# Mutating a minibinder against a Terrabacteria conserved domain protein

The target was a conserved domain protein from the Terrabacteria group.

Target sequence: MMWVIRAGQNSGFYDKYLRTSRVYIPWDGYKFDLSSIKERADFRAVVEKEKKMDNRTSVSNWAGQLFTFTQEIQTGDYVLIPSKGSRNYCLAKITGAYSFDEKEPDKLYHSRPIEILLKDIPRDIFSQSVIYSLGAFRTIFRAKHEDEIMNTIKKWKEAHR

Starting binder sequence: GLSKIERLFIAYAKNPDDFELLMETAEELYVQGGYDPEELKEYSEEEIRENVEDYVEEFLESQ

A model of the two together, with the target as the first chain:
Amino acid sequence: MMWVIRAGQNSGFYDKYLRTSRVYIPWDGYKFDLSSIKERADFRAVVEKEKKMDNRTSVSNWAGQLFTFTQEIQTGDYVLIPSKGSRNYCLAKITGAYSFDEKEPDKLYHSRPIEILLKDIPRDIFSQSVIYSLGAFRTIFRAKHEDEIMNTIKKWKEAHR
Amino acid sequence: GLSKIERLFIAYAKNPDDFELLMETAEELYVQGGYDPEELKEYSEEEIRENVEDYVEEFLESQ
Repeated sequence: MMWVIRAGQNSGFYDKYLRTSRVYIPWDGYKFDLSSIKERADFRAVVEKEKKMDNRTSVSNWAGQLFTFTQEIQTGDYVLIPSKGSRNYCLAKITGAYSFDEKEPDKLYHSRPIEILLKDIPRDIFSQSVIYSLGAFRTIFRAKHEDEIMNTIKKWKEAHR
Repeated sequence: GLSKIERLFIAYAKNPDDFELLMETAEELYVQGGYDPEELKEYSEEEIRENVEDYVEEFLESQ
């Protein structure tokens, strides 16, 4: 399984994710442990309380992303982390479970450890269909075309050894 | 020849205040990405505009 996890607005936390070898939920709020919440429906109540949202579709979207990060992503899954300013990606592997740390700097309370596999992968090596598929307007989402993405990265890495 | 989405990028760049053109471009982006355009209801106009403009800028720079 492959996921995209954006490092906050304009990839502002990108350097932190790489430096700490962790991916985070980059949003403000939710200063409590989410690990005991097992059902997508229970995340809806969390979002409604925290964000005071009036759009039921938006609540479901945010709840789904919290559920994906905490429960759906598994150890061994791949993550693409975009660097918007550099127009490149970091490929990483999830190496552990969700954890909560209320003392984490930058209010990044929610995280999972990663192993960085390859950095500075140019966005422009991917097909146009892959580029559009990486453009969901979510922070955390499942990547489409995992096999094509991995094959493209492999070919690029071999050509630039 | 320019594809439908590429023509929409150019048209949007010429008329960025046209809300219907913004939404048409976002919908075509979602279709091309393999997503259901109905999902766009999950986002504010600001979120939609920011993401559409990222793709428009990238396209124009490549021309």

Every structure and binding outcome described here was predicted by computation rather than measured.

## Trial 1: Y43F

Binder Tyr43, in a loop, lay against target Phe137. Removing its hydroxyl raised predicted affinity over the starting design, and the variant became the reference, the design on which further mutations were made and judged. Phe43 kept that contact and also reached target Arg138, while binder Tyr55 stopped packing against target Ile131. The less polar ring probably settled more easily against this surface.

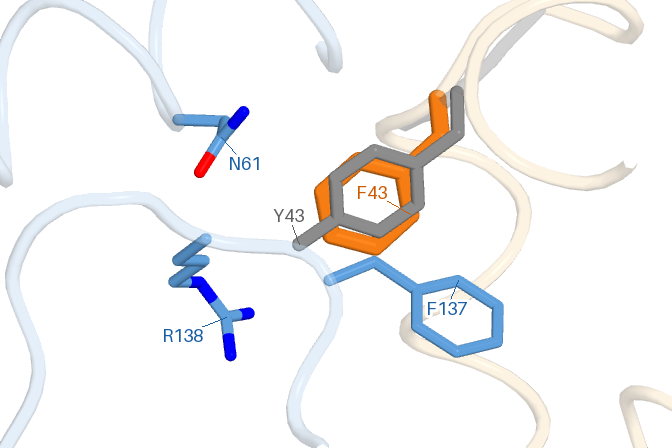
Y43F beside target Asn61, Phe137 and Arg138, with the old side chain gray, the new one orange and target residues blue. In every panel, a dashed line is a polar contact in that particular model; the text counts only contacts that most of the models share.

## Trial 2: Y30F

In helix 2, binder Tyr30 touched target Ala136 and Phe137 and hydrogen-bonded to the latter's backbone. With phenylalanine here, predicted affinity fell sharply. The ring still met Phe137, but the hydrogen bond and Ala136 contact disappeared, as did several contacts from binder helix 4. The hydroxyl likely anchored the ring and helped position the binder.

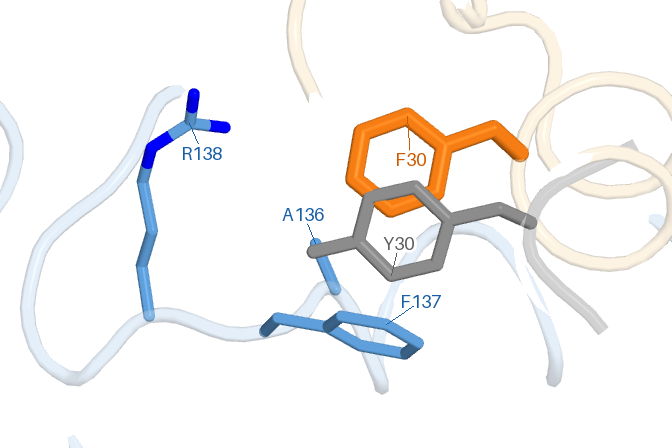
Y30F with target Ala136, Phe137 and Arg138.

## Trial 3: G33Y

Binder Gly33, in helix 2, only grazed target Tyr132, Ser133 and Lys144. Introducing tyrosine made the modelled interface deteriorate severely. The binder could no longer be placed reliably, suggesting that the helix approached the target too closely to accommodate a ring.

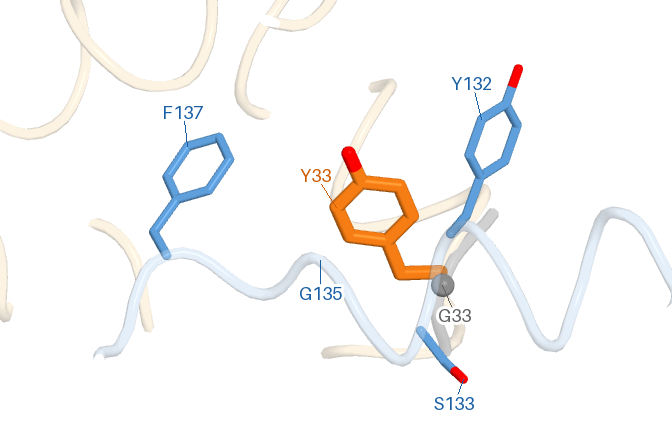
G33Y near target Tyr132, Ser133, Gly135 and Phe137.

## Trial 4: D54E

Binder Asp54, in helix 4, formed a salt bridge with target Lys84. Predicted affinity fell when it was lengthened to glutamate. Glu54 touched the lysine without forming the bridge, so the extra methylene probably carried the charge out of position.

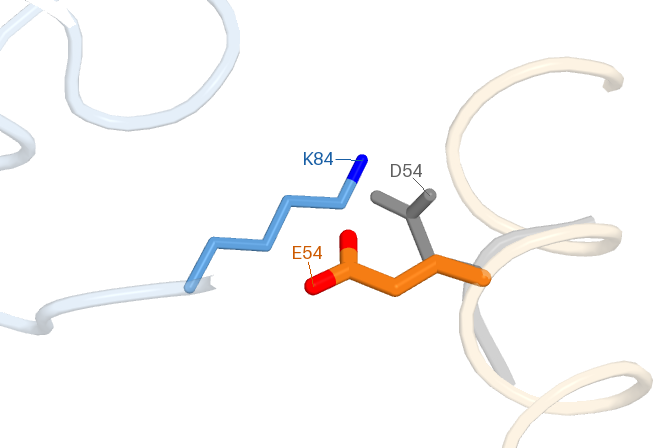
D54E beside target Lys84.

## Trial 5: I5F+V52F

Binder Ile5, in helix 1, rested on target Tyr132, while binder Val52, in helix 4, skimmed target Phe137. Changing both to phenylalanine lowered predicted affinity greatly. Phe52 met Phe137, but Phe5 scarcely reached Tyr132. Binder Glu47 gained hydrogen bonds to target Ser58 and Trp62, whereas salt bridges to target Arg87 and Arg123 vanished. Either ring, or both, may have shifted the binder.

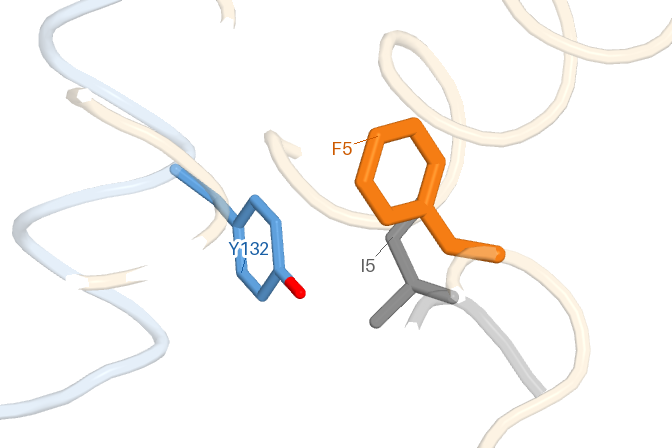
I5F beside target Tyr132.

## Trial 6: E42Y

In helix 3, binder Glu42 contacted target Thr57 and Asn61, bonded through its backbone to target Ser58, and formed a salt bridge with target Arg138. The modelled interface deteriorated with tyrosine in its place. Only the Thr57 and Asn61 contacts survived, suggesting that a ring could not compensate for the lost polar interactions.

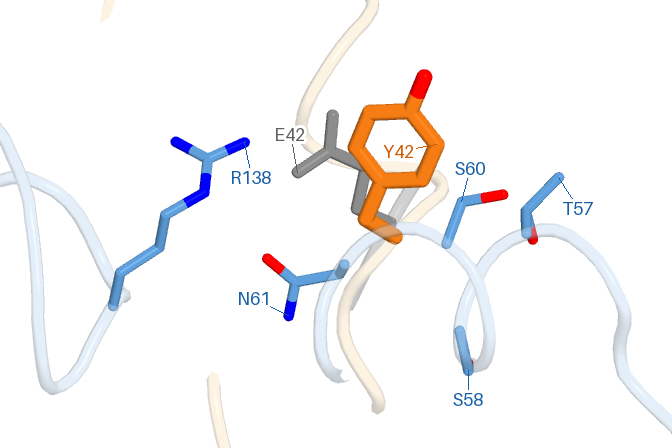
E42Y among target Thr57, Ser58, Asn61 and Arg138.

## Trial 7: Y30D+G33A

These helix 2 mutations replaced binder Tyr30, which engaged target Ala136 and Phe137, and binder Gly33, which lay near target Tyr132, Ser133 and Lys144. Predicted affinity dropped steeply, and no dependable binding arrangement emerged. Exchanging the anchoring ring for a charge, crowding the glycine site, or both could have been responsible.

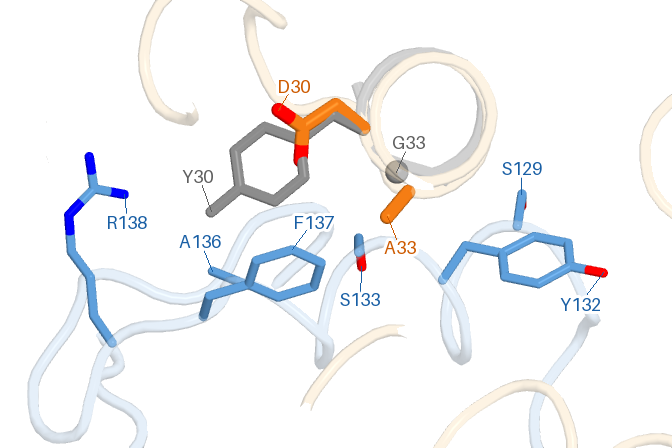
Y30D+G33A laid onto the reference's pose, with target Tyr132, Ser133, Ala136 and Phe137.

## Trial 8: F43L

The binder's loop residue Phe43 lay against target Phe137 and Arg138. Substituting leucine caused a large fall in predicted affinity. Leu43 touched target Asn61 and Phe137 but missed Arg138, and contacts along binder helix 4 rearranged. A flat aromatic face probably suited the arginine better than a branched side chain did.

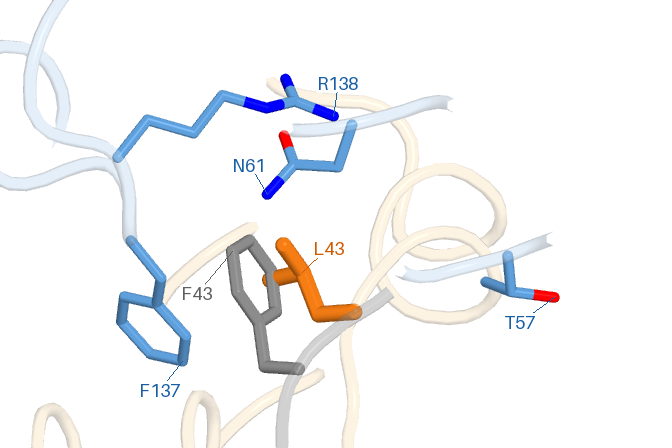
F43L with target Thr57, Asn61, Phe137 and Arg138.

## Trial 9: Y35L+E45R

Binder Tyr35, in a loop, touched target Ser133, Ala136 and Lys144 and hydrogen-bonded to the Ser133 backbone. Binder Glu45, in helix 4, had no consistent target partner. With leucine and arginine at these respective positions, the modelled interface deteriorated markedly. Leu35 preserved the packing without the hydrogen bond, Arg45 remained unengaged, and other contacts shifted. The missing hydroxyl was a plausible cause, although the charge reversal could also have contributed.

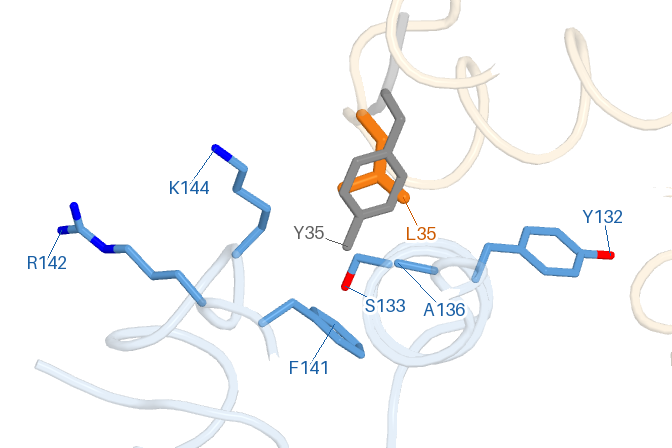
Y35L near target Ser133, Ala136, Arg142 and Lys144.

## Trial 10: G33L

Leucine replaced binder Gly33, where helix 2 brushed target Tyr132, Ser133 and Lys144. Predicted affinity fell far below that of the reference. As with tyrosine, the binder's placement became uncertain, pointing to a lack of room for bulky groups, whether aromatic or aliphatic.

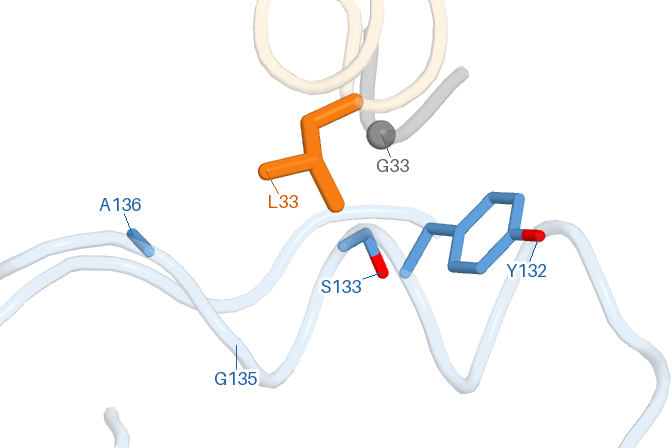
G33L with target Tyr132, Ser133, Gly135 and Ala136.

## Trial 11: I5V

Binder Ile5, which met target Tyr132 from helix 1, was shortened to valine. Predicted affinity fell. Val5 still touched the tyrosine, while target Arg87 switched its salt bridge from binder Glu61 to Glu58. The contacts offered no clear explanation, though valine may have covered the ring less fully.

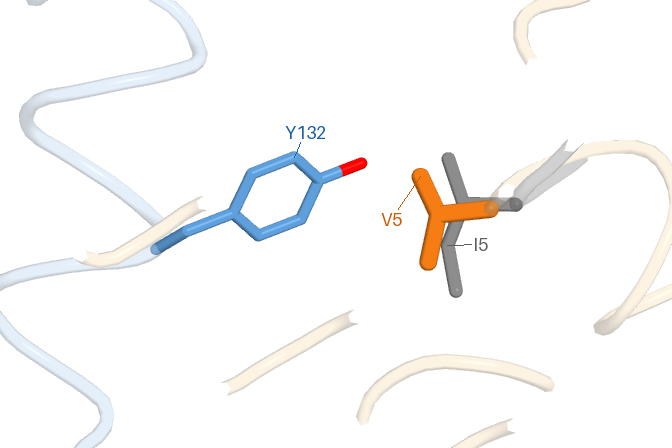
I5V beside target Tyr132.

## Trial 12: E42Q+Y55P

Binder Glu42, in helix 3, engaged target Thr57, Ser58, Asn61 and Arg138. Binder Tyr55, in helix 4, touched target Tyr132 and Gly135 and hydrogen-bonded to the backbone of target Ile131. When they became glutamine and proline, respectively, predicted affinity rose. This variant, still carrying Y43F, became the reference.

Gln42 kept the same partners, with a hydrogen bond to Arg138 replacing the salt bridge. Pro55 made no lasting target contact, but binder Val52 now rested on target Phe137, and binder Glu58 gained a salt bridge to target Arg87. Proline often bends helices and may have reseated helix 4, but neither mutation was tested alone, so the gain belonged to the pair.

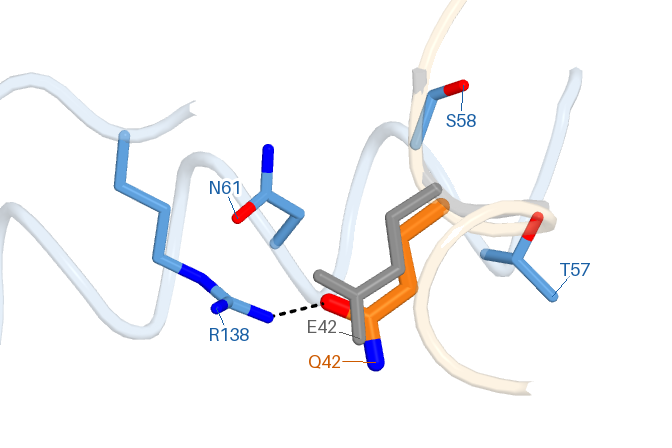
E42Q among target Thr57, Ser58, Asn61 and Arg138.

## Trial 13: G33H+F43Y

Histidine replaced binder Gly33, in helix 2 near target Tyr132, Ser133 and Lys144. The binder's loop residue Phe43, now touching target Asn61, Phe137 and Arg138, reverted to tyrosine. The modelled interface deteriorated drastically, leaving no trustworthy placement. Crowding at position 33 and reversal of the first trial's gain probably both played a part.

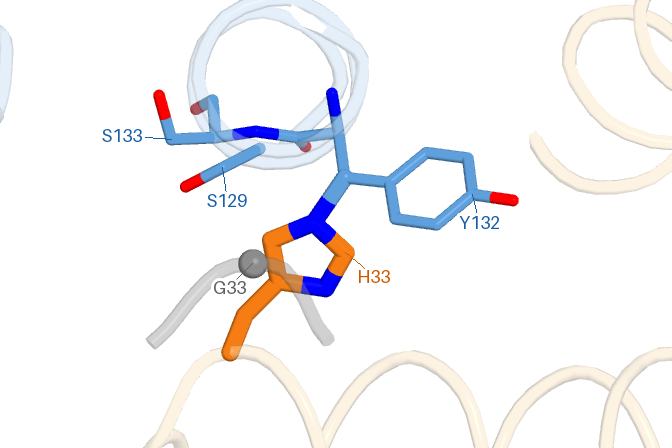
G33H near target Ser129, Tyr132 and Ser133.

## Trial 14: F43S+N51G

Binder Phe43 contacted target Asn61, Phe137 and Arg138 from its loop, and binder Asn51 met the same Phe137 from helix 4. Shrinking them to serine and glycine sent predicted affinity sharply down. Ser43 hydrogen-bonded to the Phe137 backbone, but Gly51 hardly reached that residue and binder Val52 lost its hold on it. The backbone bond from binder Lys41 to target Thr57 also disappeared. Together, the mutations likely removed too much packing around Phe137.

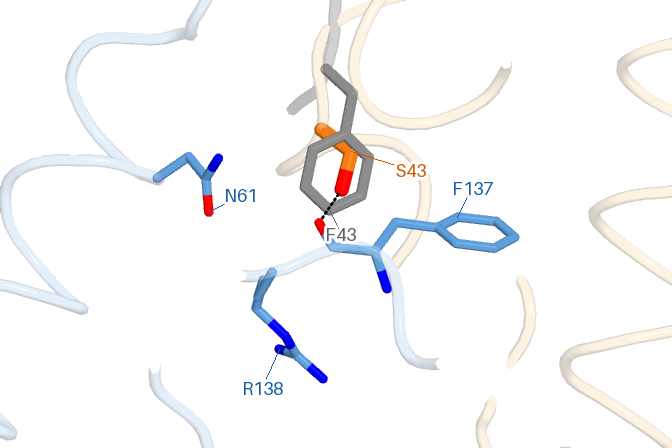
F43S with target Asn61, Phe137 and Arg138.

## Trial 15: L29G+E50Q

Binder Leu29, in helix 2, leaned on target Tyr132, while binder Glu50, in helix 4, made glancing contact with target Gln9. Predicted affinity fell heavily when they became glycine and glutamine. No well-defined complex was predicted. Glycine removed a hydrophobic side chain and may have loosened the helix, although its effect could not be separated from that of E50Q.

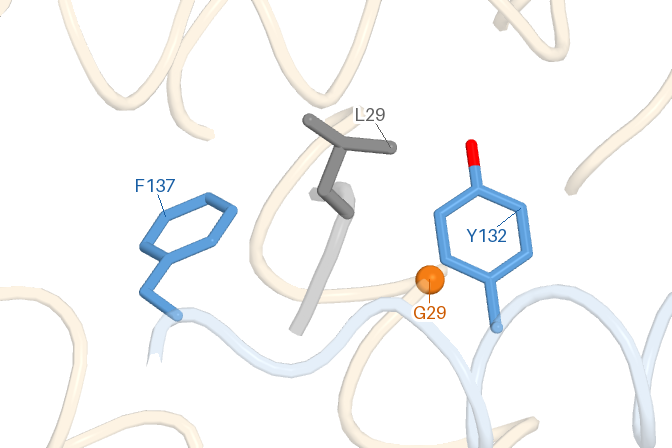
L29G near target Tyr132 and Phe137.

## Trial 16: N51S

Binder Asn51, set against target Phe137 in helix 4, was changed to serine. A large drop in predicted affinity followed. Ser51 still touched Phe137 and no other contacts changed, so they did not explain the result. The shorter side chain may have fitted less snugly.

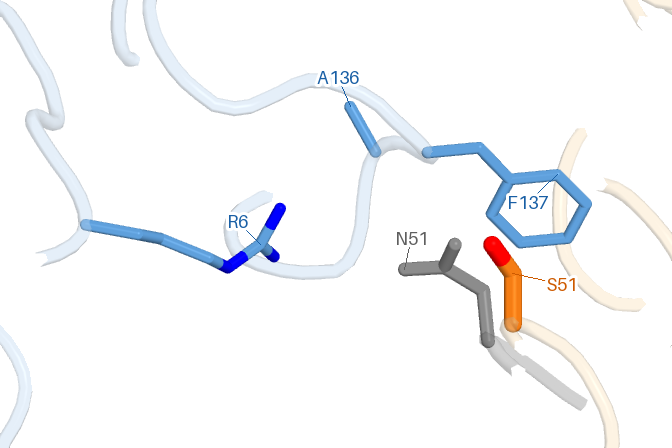
N51S with target Arg6, Ala136 and Phe137.

## Trial 17: L40I

In helix 3, binder Leu40 also contacted target Phe137. Isoleucine left predicted affinity essentially unchanged, and the reference kept leucine. Ile40 maintained the contact, although binder Lys41, Val52 and Glu58 lost interactions. A similarly sized hydrophobic side chain apparently sufficed here.

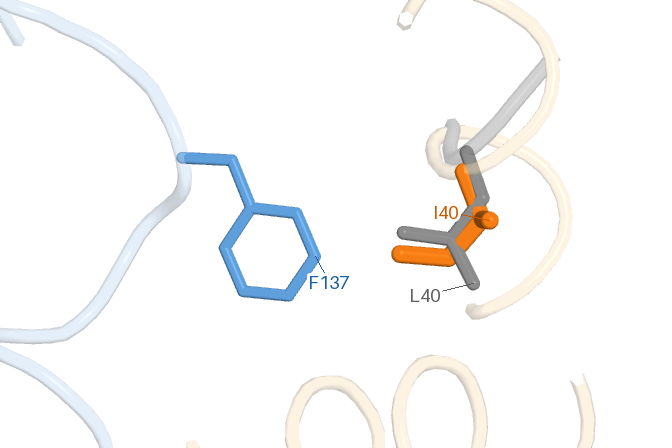
L40I beside target Phe137.

## Trial 18: F9I+E39D

Binder Phe9, in helix 1, lightly touched target Tyr132, and binder Glu39, in helix 3, formed a salt bridge with target Arg138. With isoleucine and aspartate in their places, the modelled interface deteriorated greatly. Ile9 had no persistent target contact, Asp39 only grazed Arg138, and binder Lys41 lost its bond to target Thr57. Aspartate was probably too short for the bridge, though losing the Phe9 ring may also have mattered.

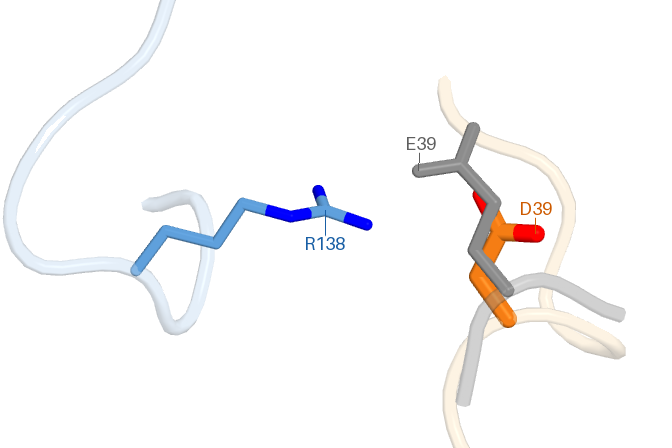
E39D beside target Arg138.

## Trial 19: N51L

Leucine replaced binder Asn51, the helix 4 neighbor of target Phe137. Predicted affinity fell steeply, and the binder's position could not be established. Since serine had also fared poorly, this site seemed to need asparagine's combination of size and polarity.

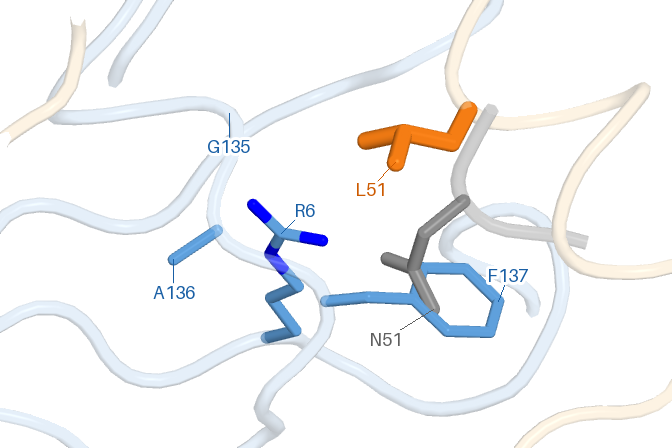
N51L with target Arg6, Gly135, Ala136 and Phe137.

## The final design: E42Q+Y43F+Y55P

The best design came from trial 12. Its interface was confidently modelled, and its predicted affinity was far above that of the starting binder.

Final sequence: GLSKIERLFIAYAKNPDDFELLMETAEELYVQGGYDPEELKQFSEEEIRENVEDPVEEFLESQ

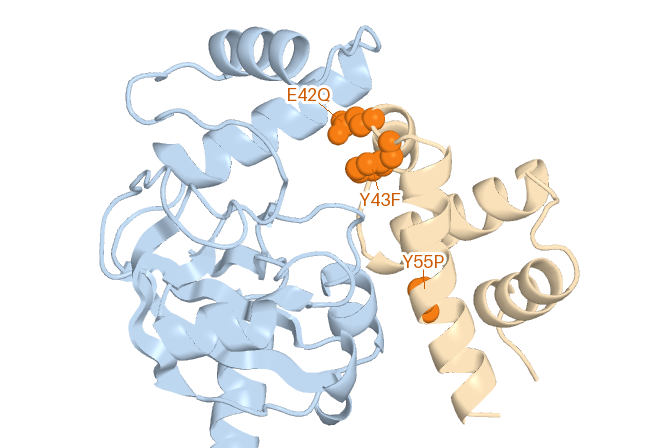
The final complex, with the target pale blue, the binder pale orange and the side chains of E42Q+Y43F+Y55P as orange spheres.

## What this target wanted from a binder

The predictions favored a largely hydrophobic enclosure for target Phe137, built from binder Ala26, Tyr30, Leu40, Phe43, Ile48, Asn51 and Val52. Position 30 did best with tyrosine, which bonded to the target backbone, position 43 with phenylalanine, and position 51 with asparagine. Position 40 accepted leucine or isoleucine. Nearby, binder Ile5, Leu29 and Gln32 covered target Tyr132, and binder Tyr35 bonded to the backbone of target Ser133.

Around this center, the models favored acidic side chains of suitable reach: binder Glu39 for target Arg138, binder Asp54 for target Lys84, and binder Glu58 and Glu61 for target Arg87, with Glu58 also pairing with target Arg123. Binder Gln42 and Pro55 were favored as a combination.

In the binder, the predictions argued against adding bulk at Gly33, removing the Tyr30 hydroxyl or Phe43 ring, shortening Ile5, lengthening Asp54, replacing Asn51, or placing tyrosine at position 42.